# Changing a nanobody against the antiterminator Rof

The target was the transcriptional antiterminator Rof from Gammaproteobacteria.

Target sequence: MSDGEDYIPVDCGLYSHYELAIMRGWHLQVTWQDPAGLDHIELLRPRDLQTRDHAEYLIAERGDGERIEIRLDRIREAQRREEGS

Starting nanobody, numbered sequentially along the chain: QVQLQESGGGLVQPGGSLRLSCAASGSLFFIIDEGWYRQTPGNQRELVATIDDDGSTNYADSLKGRFTISRENAENTVYLQMNSLKPEDTAIYYCKYLTLGPHKGEEDYWGQGTQVTVSS

A model of the two together, with the target as the first chain:
Amino acid sequence: MSDGEDYIPVDCGLYSHYELAIMRGWHLQVTWQDPAGLDHIELLRPRDLQTRDHAEYLIAERGDGERIEIRLDRIREAQRREEGS
Amino acid sequence: QVQLQESGGGLVQPGGSLRLSCAASGSLFFIIDEGWYRQTPGNQRELVATIDDDGSTNYADSLKGRFTISRENAENTVYLQMNSLKPEDTAIYYCKYLTLGPHKGEEDYWGQGTQVTVSS
């Protein structure tokens, strides 16, 4: 993920909900915008949150196990979903 | 920005039925609950029904048994099935989503309202 734009922190309540999703093993349907401005909708399993370089990232796995990292302020929508829906 | 689209209101005879729909789009984070409220002129907006993220429902006592709230998660749409309608149910019905905001805590989003009129 490019970090070419200044990071805008998310609300602490939203951050805590991502933490809850990790703890509970939820699957999340995530809409996120890549650095080129394209929207992606993916079903992900959140695994971790990391802070680095003055930004916060969701660390997650795709359905095939591929790791993905998304800067939190690039996430446009996040909803709990059941896998296989 | 979140946008709510309400539909299903109108004029109906006493004893009739209507189904209201409210579809949400935009930047939605972890919907906490969804609901329907109604308002008559000169009165405060009152609860009709809510449904939370695990599917638990809550209804105003006077409406229990006649109205049913339900949700379609894939489309972020909440419904209100209204049966055995009475003239006292005449009101503007509003949908509401309670969700987390990206830069604010919990935020309420309200529809513009849809008129339900029950008269012979």

All structures and effects on binding described here were predicted by computer, and none was measured at the bench.

## Variant 1

The changes were p.Gly26Ser/p.Leu28Asp/p.Phe29Leu in CDR1 and p.Leu100Ile in CDR3. Gly26 had grazed Rof's Glu77, and the binder's Leu28 had hydrogen-bonded through its backbone to Rof's Ala78 and Gln79. Phe29 had rested against the target's Leu14, Ile75, Arg76 and Glu77, and Leu100 against its Leu14 and His17.

The binder bearing these changes was predicted to underperform the parent, here the starting design. It could not be placed reliably on Rof, and no single change could be blamed.

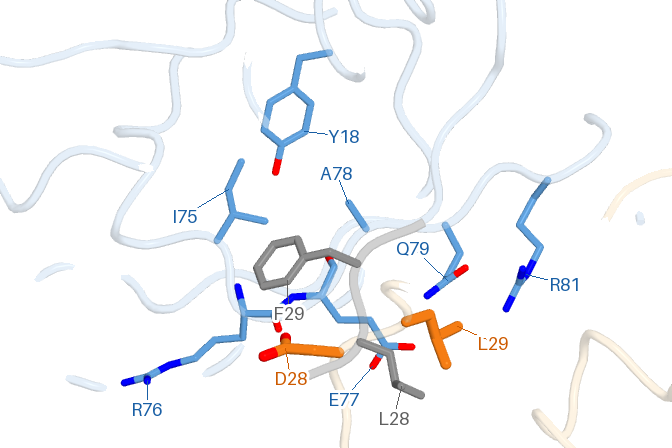
Changes p.Phe29Leu/p.Leu28Asp laid onto the parent's pose near Rof's Ile75 to Gln79, with old side chains gray, new ones orange and target residues blue. These views use one predicted model apiece and draw its polar contacts as dashes; the discussion ignores those that don't recur across predictions.

## Variant 2

This variant carried p.Gly26Leu/p.Leu28Met/p.Phe30Arg/p.Gly105Asp. Besides the two CDR1 positions just described, it altered Phe30, which had nestled among Rof's Leu14, His17, Tyr18, Leu28 and Ala78 and shared a backbone hydrogen bond with Ala78. Gly105 in CDR3 had brushed Rof's Asp11.

Following these changes, predicted binding was weaker, with no dependable pose. Putting arginine's charge into a largely nonpolar pocket was a plausible cause, though it was not isolated.

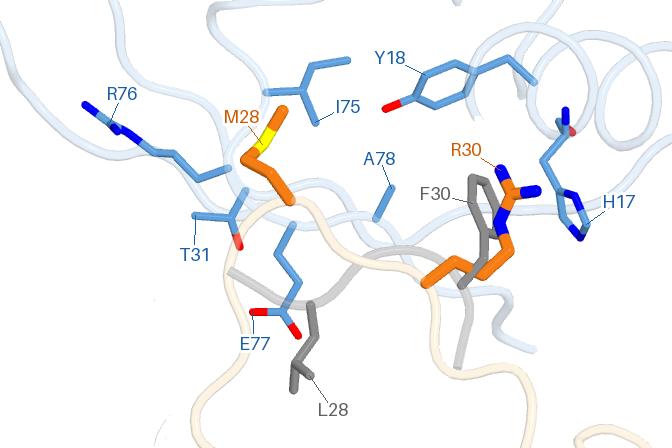
Changes p.Phe30Arg/p.Leu28Met laid onto the parent's pose near Rof's His17, Tyr18 and Ala78.

## Variant 3

The change p.Lys104Arg replaced a CDR3 lysine that had only skimmed Rof's Asp11.

As I read the prediction, it was a non-event for binding, and the parent stayed. Arginine remained just as peripheral, so it probably had little to offer. Elsewhere, the binder's Leu28 lost its hydrogen bond to Rof's Gln79, and Ile31 stopped leaning on that residue.

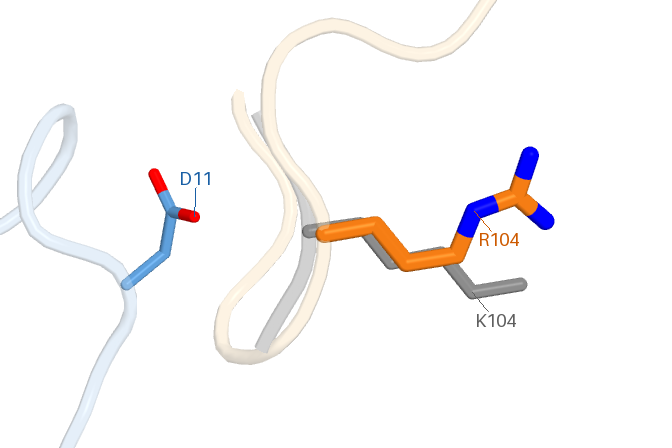
Change p.Lys104Arg beside Rof's Asp11.

## Variant 4

With p.Lys104Asp, the same lysine at the fringe of Rof's Asp11 had its charge reversed.

This binder performed like the parent in the prediction and was not kept. The aspartate also made only glancing contact. Since either charge was tolerated, I took position 104 to be too exposed to matter much.

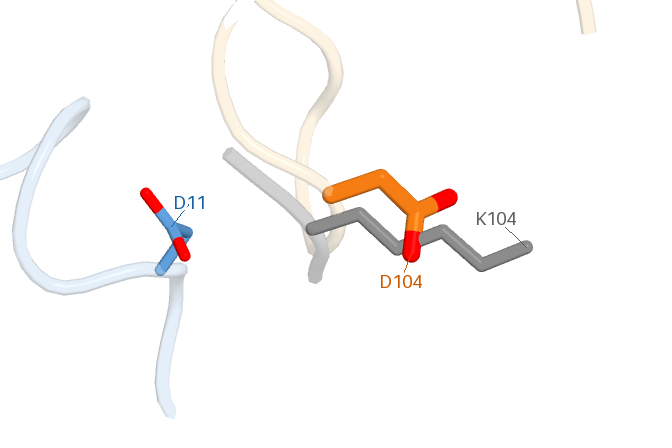
Change p.Lys104Asp beside Rof's Asp11.

## Variant 5

The change p.His103Met removed a CDR3 histidine that had lain against Rof's Ile8 and hydrogen-bonded to the backbone of its Pro9.

Afterwards the binder was expected to hold about as strongly as before, so the parent stayed. Methionine kept the Ile8 contact without the hydrogen bond, suggesting that this bond was dispensable. The binder's Asn76 also gained a hydrogen bond to Rof's Arg81, while its Leu28 lost the one to Gln79.

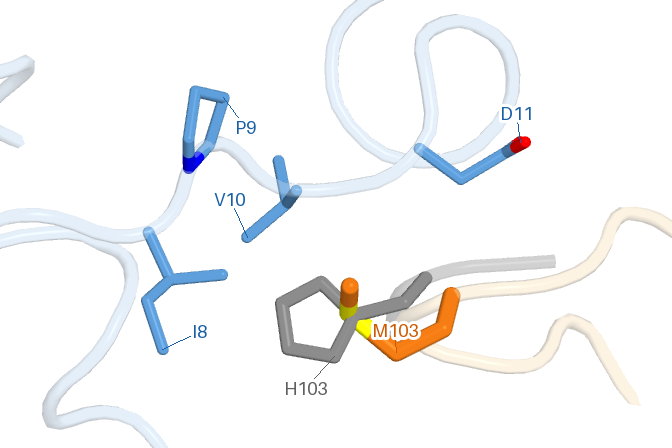
Change p.His103Met beside Rof's Ile8 to Asp11.

## Variant 6

The change p.Phe30Gln put a polar amide in place of the ring seated between Rof's Leu14, His17, Tyr18, Leu28 and Ala78.

I counted it a predicted loss for binding. No convincing complex emerged, probably because glutamine was a poor substitute for a broad hydrophobic face.

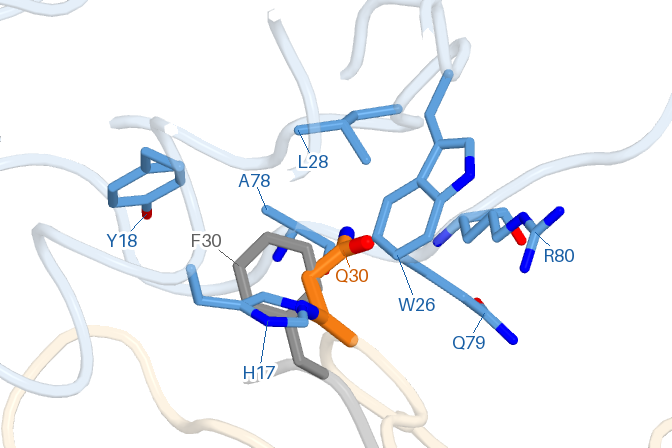
Change p.Phe30Gln near Rof's His17, Tyr18, Leu28 and Ala78.

## Variant 7

In p.Phe30Ala, the same pocket-filling side chain was cut back to a methyl group.

The alanine binder underperformed the parent in the model, and its placement was uncertain. Alanine could in principle still make the backbone bond to Rof's Ala78, so the missing ring was the likely problem.

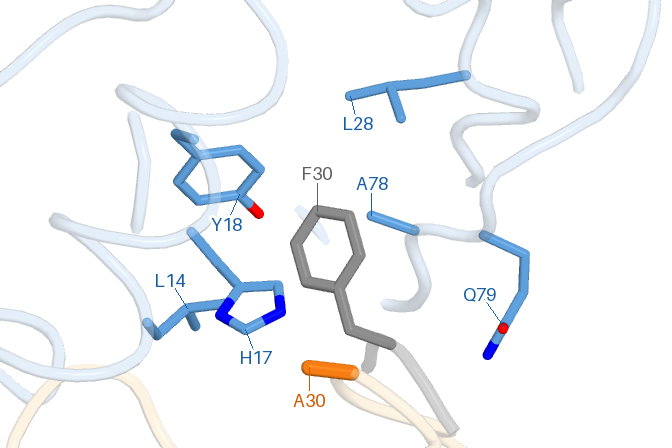
Change p.Phe30Ala laid onto the parent's pose near Rof's Leu14, His17, Tyr18 and Leu28.

## Variant 8

The change p.Ile31Ser shortened a CDR1 residue that had leaned on Rof's Gln79 and hydrogen-bonded to it through the backbone.

Following it, computed binding was about as strong as before, and the parent was retained. Serine made no lasting contact with Rof, and the bond from the binder's Leu28 to Gln79 disappeared too. These contacts apparently contributed little.

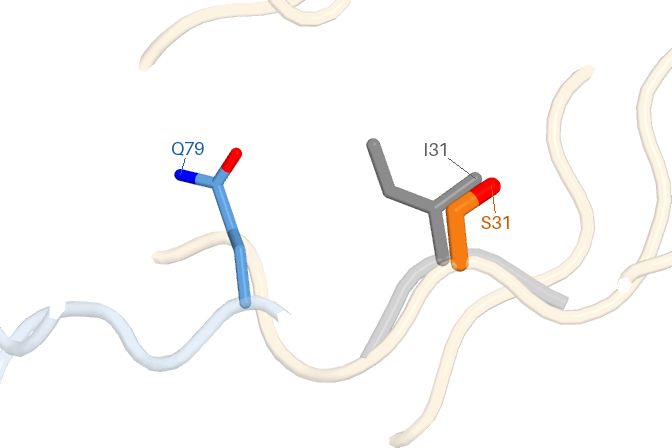
Change p.Ile31Ser beside Rof's Gln79.

## Variant 9

Both loops were altered in p.Phe29His/p.Ile31Met/p.Pro102Ile/p.His103Val. In CDR1, Phe29 had covered Rof's Leu14 and Ile75 to Glu77, and Ile31 its Gln79. In CDR3, Pro102 had shared a backbone hydrogen bond with Rof's Asp11, and His103 had met its Ile8 and Pro9.

To my eye, the set was a loss for predicted binding. It gave no trustworthy pose. A more polar residue at 29 may have hurt, but so might the reworked CDR3.

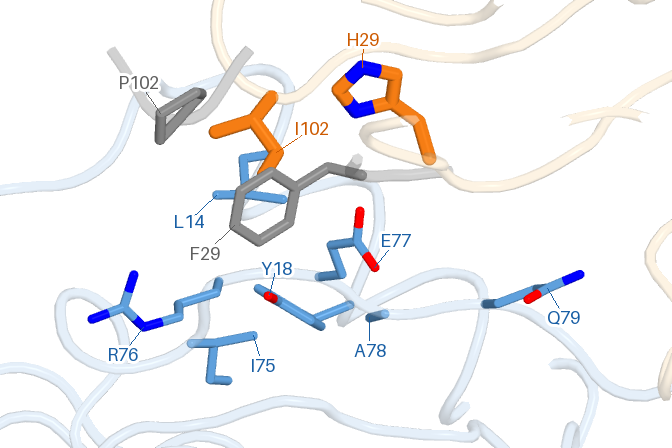
Changes p.Phe29His/p.Pro102Ile near Rof's Leu14 and Ile75 to Gln79.

## Variant 10

The change p.Phe30Leu offered an aliphatic side chain to the pocket around Rof's Leu14 and Tyr18, where the ring had sat.

This binder was predicted to underperform the parent and did not dock convincingly. Hydrophobicity alone seemed insufficient, as leucine is smaller and lacks a flat aromatic face.

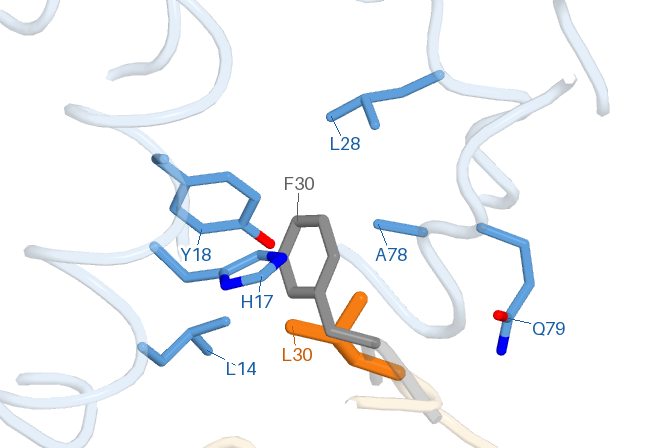
Change p.Phe30Leu near Rof's Leu14, His17, Tyr18 and Leu28.

## Variant 11

With p.Phe30Tyr, the ring enclosed by Rof's helix and strand residues gained a hydroxyl.

Modelled binding became weaker, and the pose was unreliable. I inferred that the pocket had either no room or no hydrogen-bonding partner for the extra oxygen.

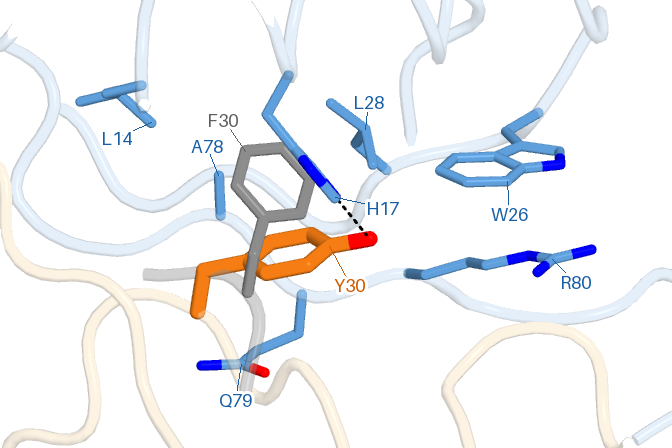
Change p.Phe30Tyr near Rof's His17, Trp26, Leu28 and Ala78.

## Variant 12

This variant combined p.Phe29Gln/p.Pro102Trp/p.His103Leu/p.Lys104Thr. Phe29 had lain across Rof's Leu14 and Ile75 to Glu77, while the three CDR3 residues had run along its loop at Ile8, Pro9 and Asp11.

I saw the combination as a predicted loss for binding. Without a credible complex, I could only suspect the polar residue at 29 or the bulk of tryptophan at 102.

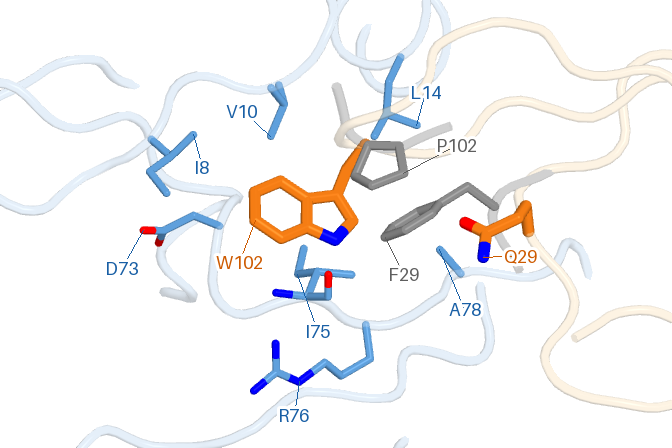
Changes p.Pro102Trp/p.Phe29Gln near Rof's Val10, Leu14, Asp73 and Ile75.

## Variant 13

The changes were p.Ser27Ile/p.Phe30Ile/p.Ile31Thr/p.Gly105Arg. Ser27 and Gly105 had made marginal contact with Rof's Arg76 and Asp11, respectively. Phe30 had filled the pocket, and Ile31 had touched Rof's Gln79.

The resulting binder fell short of the parent in the prediction, with no well-defined position on Rof. Given the single changes at 30, losing the ring could have been enough, though the other three were not cleared.

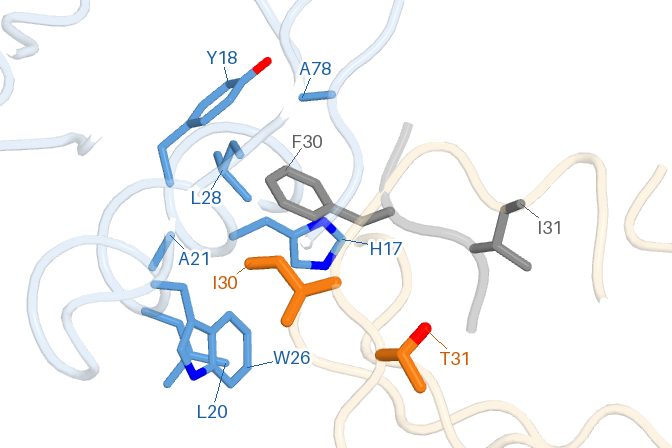
Changes p.Phe30Ile/p.Ile31Thr near Rof's His17, Tyr18, Leu28 and Ala78.

## Variant 14

The change p.Phe30His exchanged the benzene ring lying against Rof's His17 and Tyr18 for an imidazole.

Following it, the binder was expected to bind more weakly, and its placement was doubtful. A smaller, polar ring presumably could not reproduce phenylalanine's close hydrophobic fit.

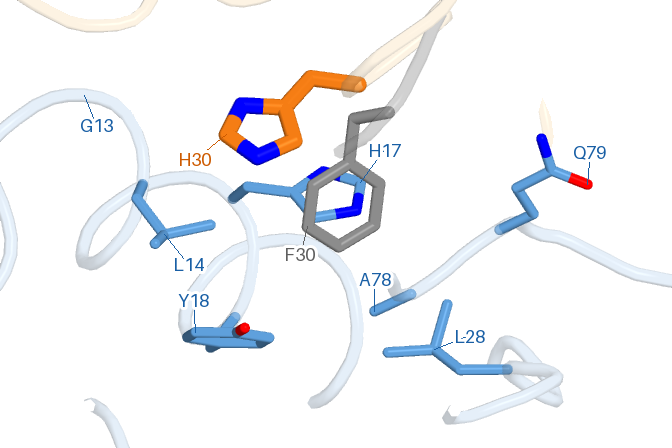
Change p.Phe30His near Rof's Leu14, His17, Tyr18 and Ala78.

## Variant 15

The change p.Pro102Lys replaced the CDR3 proline whose backbone had hydrogen-bonded to that of Rof's Asp11.

The way I saw it, this was a predicted gain for binding, and the variant became the parent. Lysine kept the Asp11 bond, reached across to lie against Rof's Asp73, and hydrogen-bonded to the backbone of both Asp73 and Ile75. A long, flexible side chain ending in an amine probably suited carbonyls that proline could not reach. The binder's Leu28 lost its bond to Rof's Gln79.

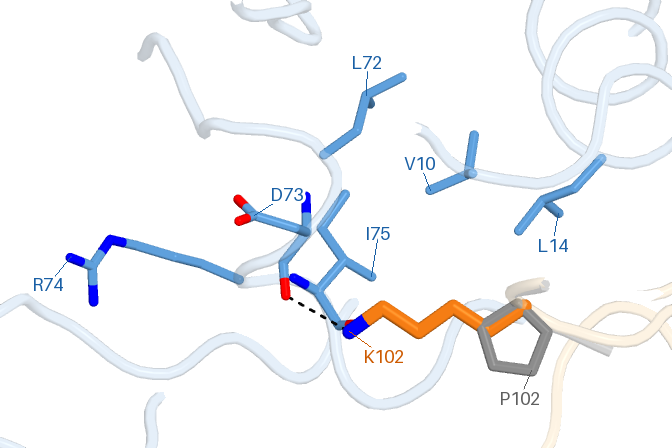
Change p.Pro102Lys near Rof's Val10, Asp73 and Ile75.

## Variant 16

In CDR2, p.Asp53Glu lengthened an aspartate that had only just reached Rof's Arg80.

The glutamate binder was predicted to outperform the parent and replaced it, carrying Lys102 along. Glu53 hydrogen-bonded to Rof's His17 and settled against both His17 and Trp26. With the charge unchanged, the benefit probably came from the reach of one extra methylene.

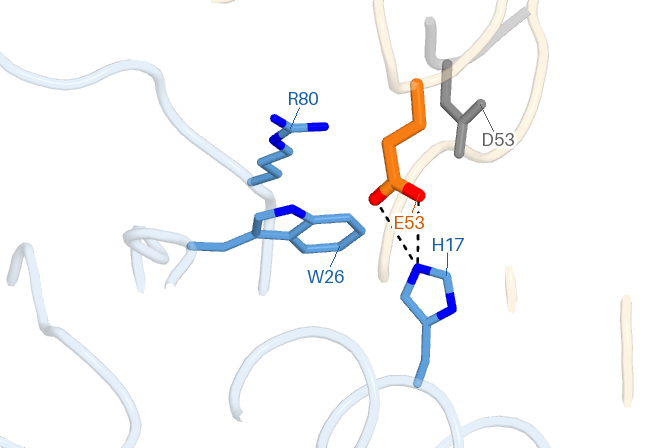
Change p.Asp53Glu near Rof's His17, Trp26 and Arg80.

## Variant 17

This variant introduced p.Phe29Leu/p.Ile32Leu/p.Glu34Met/p.Gly101Ser. Phe29 had contacted Rof's Leu14 and Ile75 to Glu77, and Ile32 its His17. Glu34 had no persistent partner on the target, and Gly101 had brushed its Asp11 and Leu14.

Following these changes, predicted binding was stronger, and all four passed into the new parent. Leu29 kept the contacts with Rof's Ile75 and Glu77 and gained a backbone hydrogen bond to Gln79. Leu32 still met His17, Met34 stayed clear of the target, and Ser101 remained marginal.

Elsewhere, the binder's Ser27 now touched and hydrogen-bonded to Rof's Glu77, and framework Asn73 bonded to the backbone of Rof's Arg80. Bonds from the binder's Leu28 to Ala78 and from Lys102 to Ile75 were lost. CDR1 may have resettled along the target strand, but no single change could be credited, and Leu29 had also appeared in the weaker variant 1.

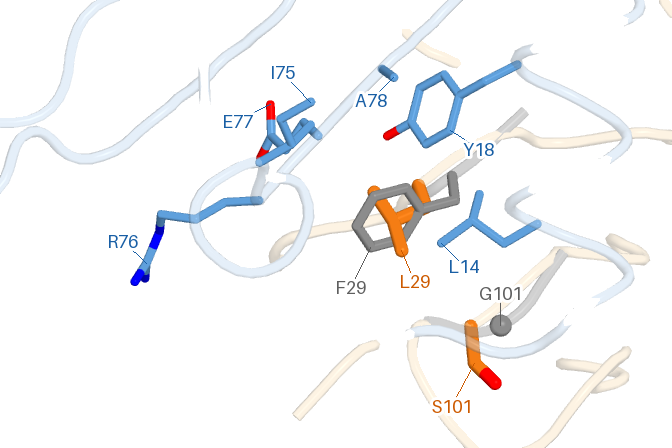
Changes p.Phe29Leu/p.Gly101Ser near Rof's Leu14, Ile75 and Glu77.

## Variant 18

The change p.Asp33Glu extended a CDR1 aspartate that had made no consistent contact with Rof.

I read it as a non-event for predicted binding, and the parent stood. Glutamate found no partner either, so the added length apparently had nothing to act on.

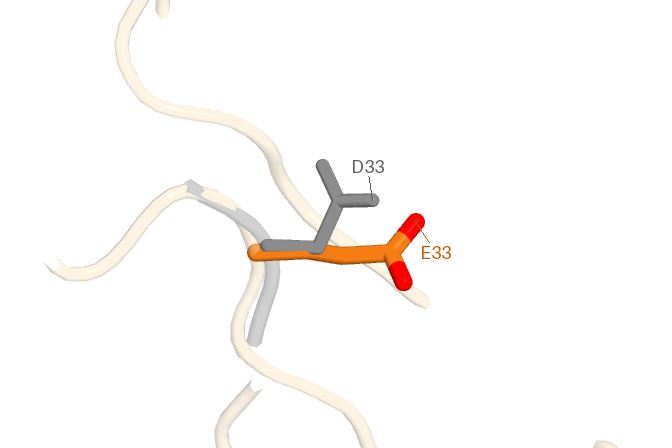
Change p.Asp33Glu, with no Rof residue close enough to be drawn.

## The best design

Variant 17 was the best overall, carrying p.Phe29Leu/p.Ile32Leu/p.Glu34Met/p.Asp53Glu/p.Gly101Ser/p.Pro102Lys. It was predicted to bind far better than the starting nanobody, although confidence in its interface was only moderate.

Final sequence: QVQLQESGGGLVQPGGSLRLSCAASGSLLFILDMGWYRQTPGNQRELVATIDEDGSTNYADSLKGRFTISRENAENTVYLQMNSLKPEDTAIYYCKYLTLSKHKGEEDYWGQGTQVTVSS

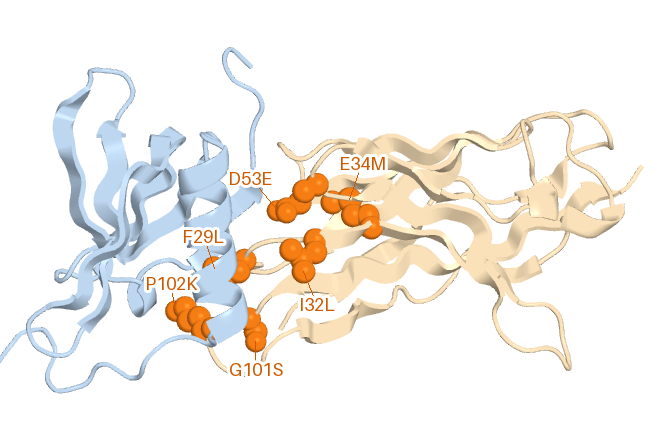
The whole final complex, with Rof pale blue, the nanobody pale orange and side chains that differ from the start as orange spheres.

## What Rof wanted from a binder

Above all, the predictions favored phenylalanine at binder position 30, seated among Rof's Leu14, His17, Tyr18, Leu28 and Ala78, with its backbone bonded to Ala78. Around it, the best design placed hydrophobic residues at 29 against Rof's Ile75 and Glu77, at 32 against His17, and at 100 against Leu14 and His17, though none was tested alone.

Beyond that core, they favored long polar side chains that reached new partners: lysine at 102 for the backbone of Rof's Asp73, and glutamate at 53 for its His17 and Trp26. The final model also had a hydrogen bond from the binder's Ser27 to Rof's Glu77 and a salt bridge from its Asp54 to Rof's Arg80. Binder positions 31, 33, 103 and 104 tolerated the single changes tried, without benefit.

The clearest thing to avoid was replacing Phe30, since even tyrosine and leucine weakened predicted binding. Polar residues at 29 and isoleucine or tryptophan at 102 deserved caution too, although they appeared only alongside other changes.